Mutating a nanobody against a rhodanese-like protein

The target is a rhodanese-like domain-containing protein from Bdellovibrionota.

Target sequence: MSNTMMTLKEFHDSHLKLGKNDVILDVRNPGEYQEAHIANALNIPVTEVGSHADELKKYDHVYIHCKRGGRAKTAFDILSGAGLNNLVCVHDAGMDVWIESGYQVVRG

Starting nanobody sequence: QVQLVESGGGLVQAGGSLRLSCAASGYTSRIDEMGWYRQAPGKERELVAGIFLDIGVSYYADSVKGRFTISRDNAKNTVYLQMNSLKPEDTAVYYCAAFNFDDPFGKYWGQGTQVTVSS

Predicted structure:
């Protein structure tokens, strides 16, 4: 396995077909997450993501996203540096474009 | 508009130490994160260490934990990388990076400083 990148469009096209042992990881702050997020996404802010590395290693794939892609790339680098090889970074956009595109969100 | 100036690279024998510094300047919004990456010949650029400036939380690649320490100047957008117990495997160009979470254009990069560790 190796860590990979994908676009937000690729992620949206595939996110309803993820496996049972895959996780959608939202690395935004809790307030941003609570206002609107992708259904079933796990929220771990980018500043805390390194302390969850052992936990995140256990998924088949970890799909990392944020507001615009930047925090997702930082989380990807942190977790890659901690030895994870199951990462998929949504690198070119995030929840701003997701919401603007009219894609479905949940609150809370 | 952020400009990053690295310094402190050089030639050192294995087991030795170096201290890198990176100063950020320019007109702008805040910097949320600064860090160090490195690239050895024929390899991809990889994370070394970084720090979230607001809350002072640092992070490290496993390959450097316990040997390298990132720190910052309290009043300025300057970070330091103290590199101890250097190994030949640490030989690389070290790049400073800075990032604003609201910036859609990604990280700003310095020009890099060469670190060479001889056996």
């Amino acid at each position: 396995m190796s860590n990979t990148m994908m676009t937000l469009k690729e992620f949206h096209d595939s996110h309803l077909k993820l496996g049972k042992n895959d996780v959608i990881l939202d690395v935004r702050n809790p307030g941003e997450y609570q206002e609107a997020h992708i259904a079933n996404a796990l929220n771990i802010p980018v500043t805390e993501v390194g302390s969850h590395a052992d936990e995140l290693k256990k998924y088949d794939h970890v799909y990392i996203h944020c507001k615009r892609g930047g925090r997702a790339k930082t989380a990807f680098d942190i977790l890659s540096g901690a030895g994870l090889n199951n990462l998929v970074c949504v690198h070119d956009a995030g929840m701003d474009v997701w919401i603007e595109s009219g894609y479905q969100v949940v609150r809370g | 508009q952020v400009q990053l100036v690295e310094s402190g690279g050089g030639l050192v024998q294995a087991g030795g130490s170096l201290r890198l510094s990176c100063a950020a300047s320019g007109y702008t919004s805040r910097i949320d994160e600064m860090g160090w990456y490195r690239q050895a010949p024929g390899k991809e650029r990889e994370l070394v260490a970084g720090i979230f400036l607001d809350i002072g939380v640092s992070y490290y690649a496993d390959s450097v934990k316990g040997r390298f320490t990132i720190s910052r100047d309290n009043a300025k957008n300057t970070v330091y990388l103290q590199m101890n117990s250097l190994k030949p495997e640490d030989t690389a160009v070290y790049y400073c990076a800075a990032f604003n979470f609201d910036d859609p254009f990604g990280k700003y990069w310095g020009q890099g400083t060469q670190v060479t560790v001889s056996s």

Every structure and binding effect described here is computed rather than measured.

For the Phe52→Thr variant (numbered sequentially along the chain), the predicted strength of binding shrinks sharply. In the starting nanobody, Phe52 of CDR2 rests against the target's Val46, Thr47, Thr74 and Ile78. With threonine there, no reliable bound structure emerges. The small side chain probably cannot cover the nonpolar surface that these residues present. The starting sequence remains the working design, the one on which the next mutation is made.

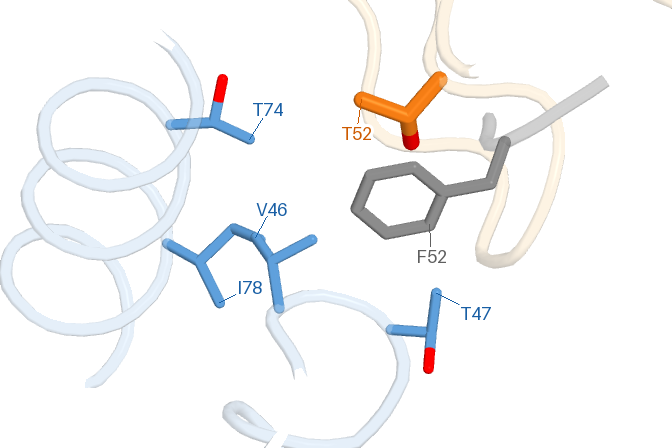
Phe52→Thr beside target Val46, Thr47, Thr74 and Ile78, with the old side chain in gray, the new one in orange and target residues in blue. In every panel, a dashed line is a polar contact in that particular model; the description keeps to bonds found in a majority of the models.

The Tyr59→Trp variant is one to drop, as it is predicted to bind worse. Tyr59 in CDR2 lies against target Ile78, and tryptophan does the same. The larger ring finds no new partner, but the contacts do not explain why it loses ground.

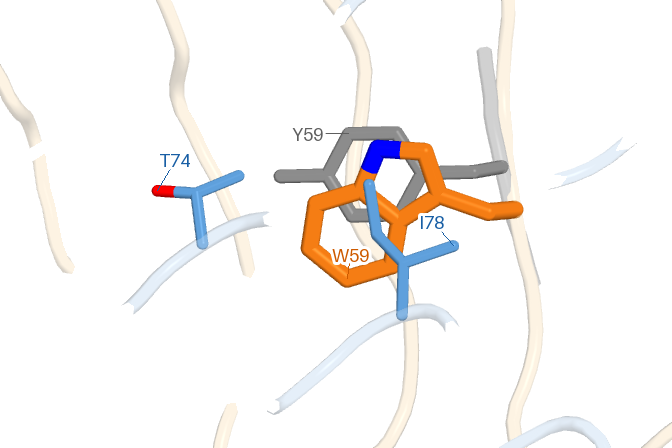
Tyr59→Trp, with target Thr74 and Ile78.

The Phe52→Ile variant's affinity is estimated to be far lower than that of the working design. Phenylalanine spans the target patch from Val46 and Thr47 across to Thr74 and Ile78, whereas the isoleucine variant cannot be placed with confidence. Since both side chains are nonpolar, size and shape seem to matter here as well as hydrophobicity.

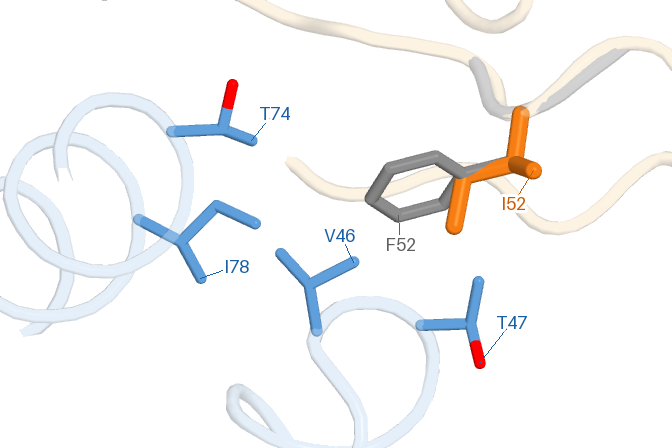
Phe52→Ile laid onto the working design's pose, with target Val46, Thr47, Thr74 and Ile78.

Against the target, the Phe52→His variant is predicted to perform far worse than the working design. Its binding position is uncertain, so no new contacts can be assigned. Histidine keeps a flat ring, but a smaller and more polar one, which may be a poor partner for target Val46 and Ile78.

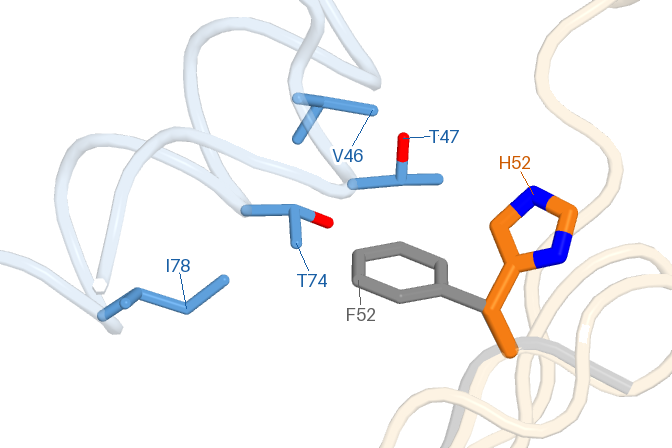
Phe52→His superimposed on the working design's pose, with target Val46, Thr47, Thr74 and Ile78.

The computed effect of Phe52→Gln on binding is strongly unfavorable. Again the phenylalanine's packing gives way to an ill-defined complex. Glutamine has length, but its flexible chain and polar amide are unlikely to replace a rigid hydrocarbon face. Phe52 stays.

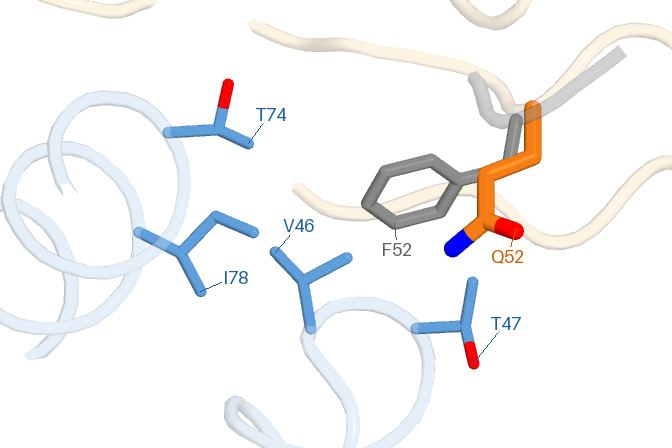
Phe52→Gln placed in the working design's pose, with target Val46, Thr47, Thr74 and Ile78.

Phe101→Pro is expected to strongly disfavor complex formation. Phe101, in the nanobody's CDR3, packs against target Val46 and Arg71, while the proline variant has no dependable binding geometry. Proline restricts the backbone and removes its amide hydrogen, so the damage may come from a changed loop as much as from lost side-chain contact.

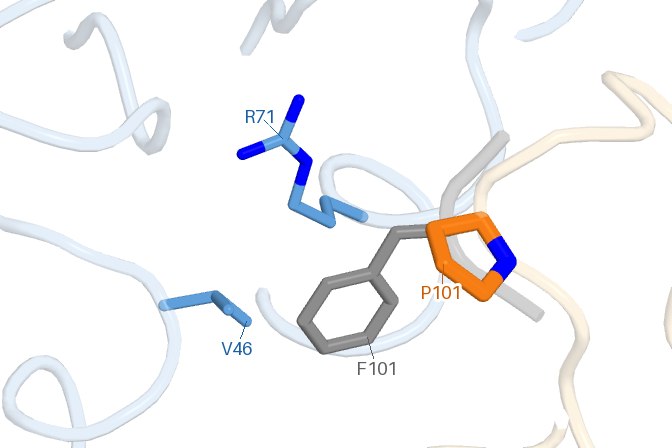
Phe101→Pro laid onto the working design's pose, with target Val46 and Arg71.

For the Asp102→Trp variant, modelled binding strength falls steeply. Asp102 of CDR3 is linked to target Arg68 by a backbone hydrogen bond, and with tryptophan the complex is too uncertain to interpret. The nearby target residues Lys67, Arg68 and Arg71 are all basic, so exchanging a negative charge for a bulky neutral ring plausibly costs electrostatic attraction.

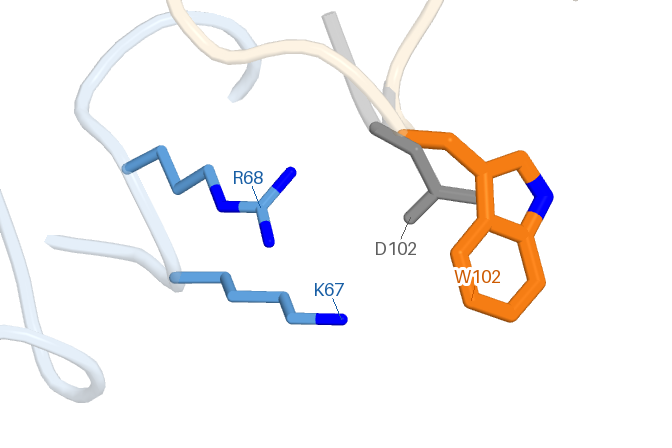
Asp102→Trp superimposed on the working design's pose, with target Lys67 and Arg68.

The Asp102→Gln variant is dropped, with much weaker predicted binding. No trustworthy structure shows whether the backbone bond to target Arg68 survives. Glutamine is polar and much smaller than tryptophan, which makes bulk alone an unlikely explanation. What the two mutations share is the loss of the negative charge.

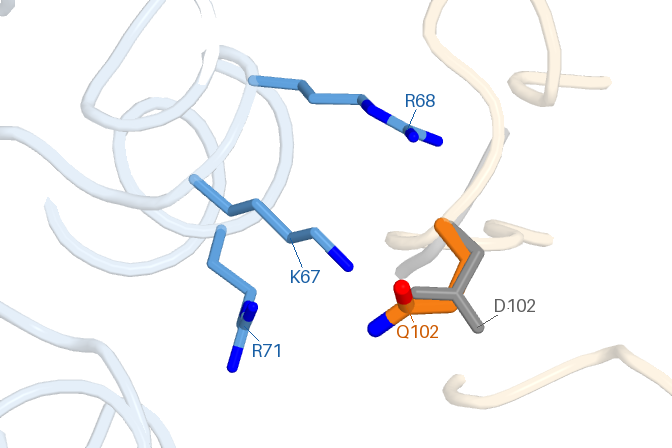
Asp102→Gln placed in the working design's pose, with target Lys67, Arg68 and Arg71.

The Lys107→Arg variant's affinity is estimated to be far higher than that of the working design. Lys107 in CDR3 only grazes Thr74 and Asp77 on a target helix. Arginine forms a salt bridge with Asp77 and packs against target Lys73. Its longer reach and broad guanidinium group probably let the same positive charge engage a partner that lysine hardly uses.

There are apparent costs: the arginine sits near the like charge of target Lys73, and the nanobody's Phe99 loses its contact with target Gly70. The gains seem to outweigh both, and Arg107 joins the working design.

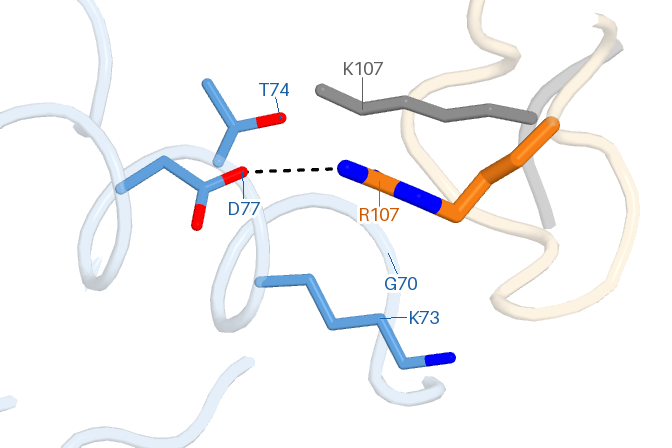
Lys107→Arg, with target Gly70, Lys73, Thr74 and Asp77.

The Glu33→Arg variant performs far worse than the working design in the predictions. Glu33 of CDR1 hydrogen-bonds to target Thr74 and packs against it. Arginine does both too, so these contacts do not account for the loss. One possibility is that reversing the charge is costly next to a target surface that already carries several basic residues.

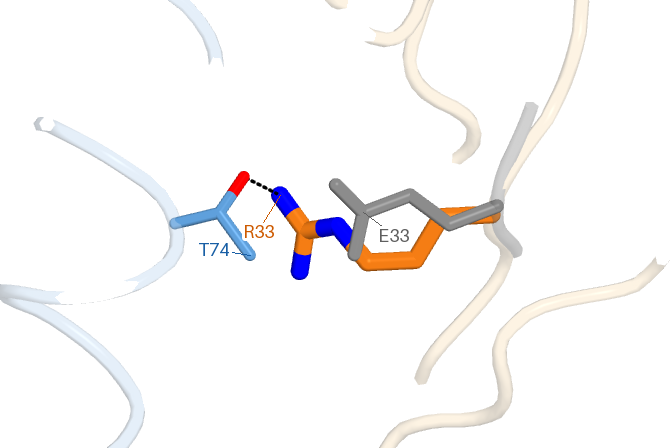
Glu33→Arg, with target Thr74.

The computed effect of Pro104→Ala on binding is roughly neutral. In the working design, Pro104 of CDR3 touches target Arg68 and Gly69 and makes a backbone hydrogen bond to target Lys73. Alanine keeps that bond and the Gly69 contact but gives up Arg68, while the nanobody's Arg107 no longer has its charge close to that of Lys73. These small changes may cancel, or the backbone may simply matter more than the ring. With nothing gained, Pro104 stays.

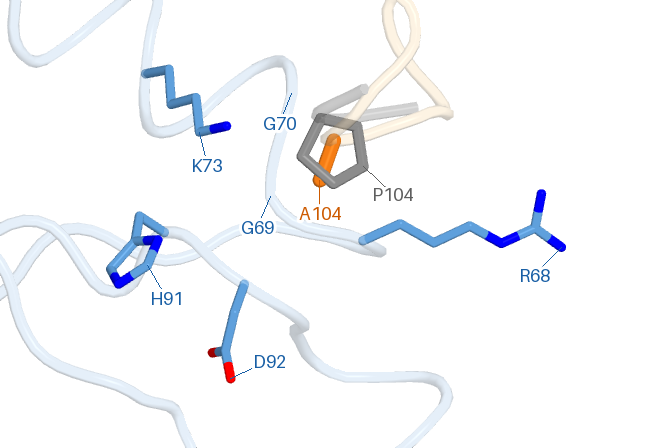
Pro104→Ala, with target Arg68, Gly69, Gly70, Lys73, His91 and Asp92.

Phe52→Ile, now made in the design carrying Arg107, is again expected to strongly disfavor complex formation. Here Phe52 contacts target Val46, Thr47 and Thr74, and replacing it leaves the nanobody without a convincing placement. The salt bridge gained in CDR3 apparently cannot make up for the loss of this CDR2 ring.

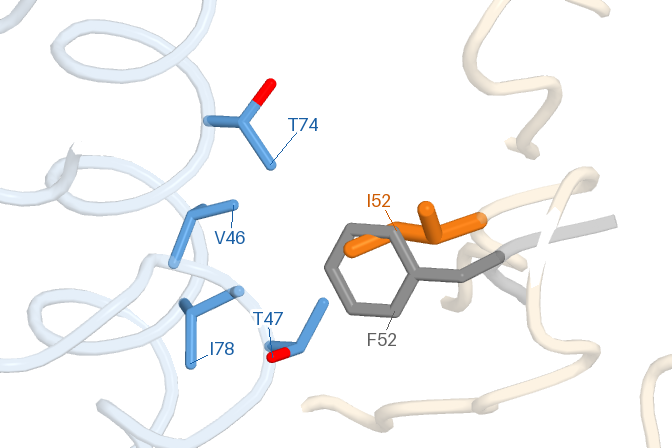
Phe52→Ile, with target Val46, Thr47, Thr74 and Ile78.

For the Val57→Lys variant, the predicted strength of binding grows. Val57 in CDR2 scarcely reaches Thr47, which lies in a target loop, whereas lysine hydrogen-bonds to that residue's backbone. A long side chain ending in a hydrogen-bond donor can do what a short hydrocarbon cannot, and the neighboring target Glu48 may also favor its positive charge. Although the nanobody's Pro104 loses contact with target Gly69, Lys57 is carried forward alongside Arg107.

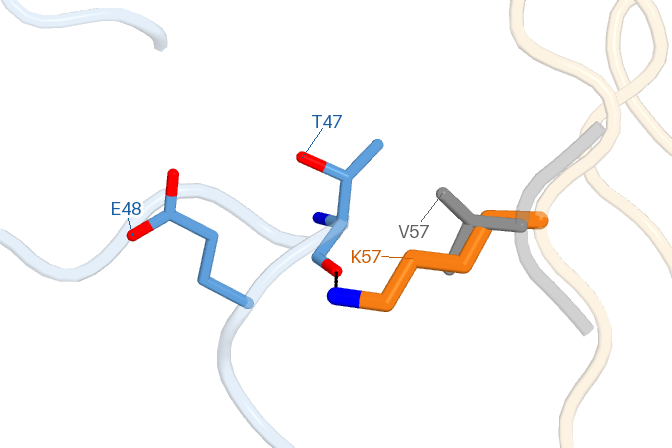
Val57→Lys, with target Thr47 and Glu48.

The Arg107→Ser variant is one to discard, since it is predicted to bind far worse. Both the salt bridge to target Asp77 and the packing against target Lys73 disappear, and serine makes no lasting contact of its own. Taken with the earlier lysine, this suggests that the position needs enough reach to bring a positive charge to Asp77.

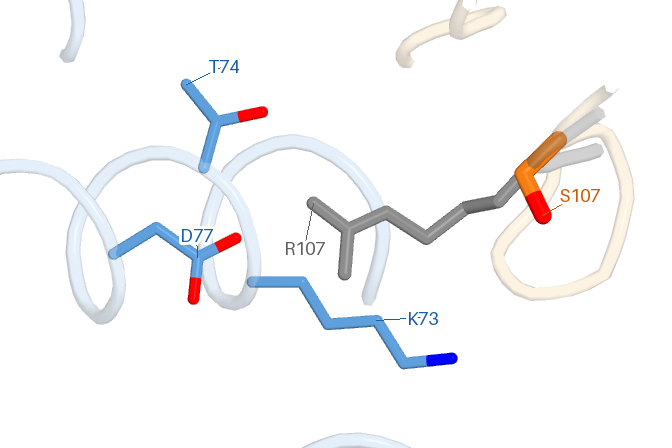
Arg107→Ser, with target Lys73, Thr74 and Asp77.

The Asp102→Tyr variant's affinity is estimated to be lower than that of the working design. Tyrosine trades the backbone hydrogen bond to target Arg68 for packing against target Lys67 and Arg71, and the nanobody's Pro104 regains its contact with target Gly69. The added packing does not seem to repay the lost bond and negative charge, so Asp102 is retained.

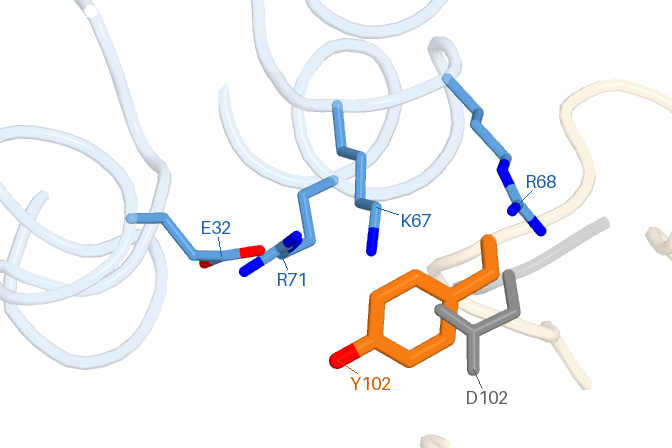
Asp102→Tyr, with target Glu32, Lys67, Arg68 and Arg71.

Against the target, the Asp102→Glu variant is predicted to perform on par with the working design. Glutamate preserves the backbone bond to target Arg68 and adds a salt bridge to target Lys67. Elsewhere, the nanobody's Ala61 comes to rest on target Gly81. This is the only replacement tried here that keeps the charge, and the only one tolerated, which supports a preference for an acid. The extra contacts bring no clear gain, however, and the working design keeps Asp102.

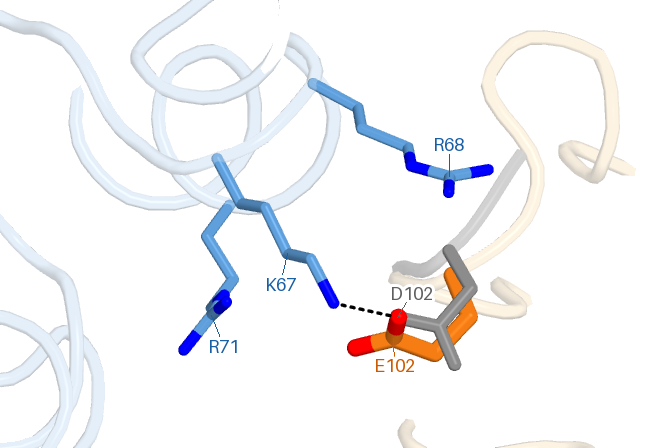
Asp102→Glu, with target Lys67, Arg68 and Arg71.

The computed effect of Phe101→Leu on binding is favorable. In the working design, Phe101 leans on target Arg71. Leucine keeps that packing and adds a hydrogen bond between its own backbone and that of Arg71, while the nanobody's Pro104 recovers its contact with target Gly69. The smaller nonpolar side chain may let CDR3 settle more closely, without the backbone restrictions of proline. Leu101 is carried forward.

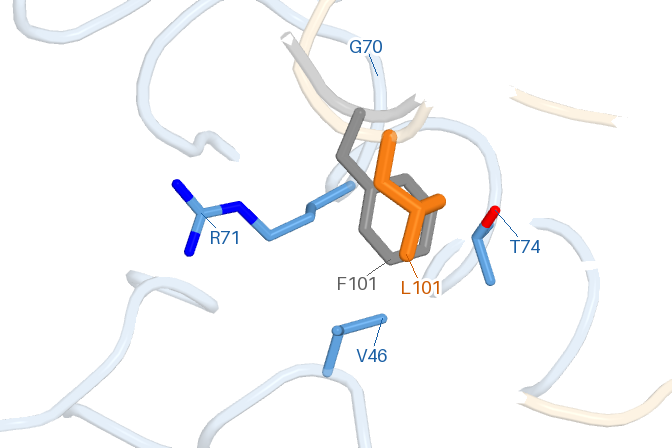
Phe101→Leu, with target Val46, Gly70, Arg71 and Thr74.

The best design overall combines Val57→Lys, Phe101→Leu and Lys107→Arg. It is predicted to bind far better than the starting nanobody, and its interface is modelled with confidence. In this complex, the nanobody's Lys57 also forms a salt bridge with target Glu48, and its Asp102 forms one with target Arg71 in place of the backbone bond to Arg68.

Final nanobody sequence: QVQLVESGGGLVQAGGSLRLSCAASGYTSRIDEMGWYRQAPGKERELVAGIFLDIGKSYYADSVKGRFTISRDNAKNTVYLQMNSLKPEDTAVYYCAAFNLDDPFGRYWGQGTQVTVSS

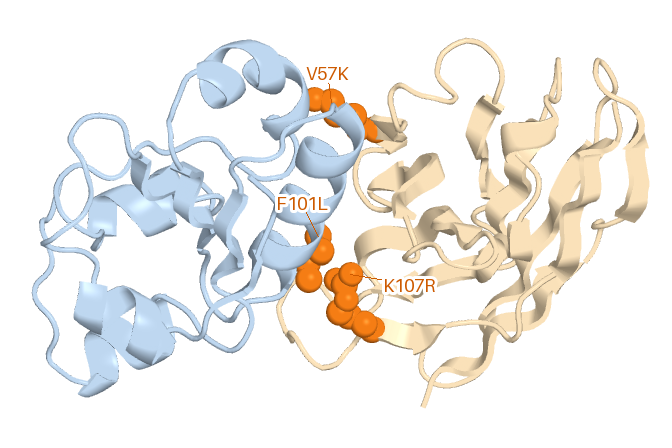
The whole final complex, with the target in pale blue, the nanobody in pale orange and the side chains that differ from the start as orange spheres.

The predictions favor a binder that covers the target's Val46, Thr47, Thr74 and Ile78 with a flat, nonpolar ring, supplied by Phe52, and surrounds that ring with well-placed charges. Arginine at binder position 107, reaching target Asp77, gives the largest predicted gain. Lysine suits position 57, facing the target's Thr47 and Glu48, and either aspartate or glutamate suits position 102, facing the target's Lys67, Arg68 and Arg71. Leucine is preferred at binder position 101, where the backbone can bond to the target, while position 104 accepts proline or alanine.

The binder's Glu33 and Tyr59, which meet target Thr74 and Ile78 respectively, each fare better than the one alternative tried. Its framework residues Tyr37, Leu47 and Asp62 also contact the target between Asp77 and Ala82, though no variant tests their importance. The predictions argue against smaller or more polar side chains at binder position 52, proline at 101, neutral residues at 102, a short side chain at 107, arginine at 33 and tryptophan at 59.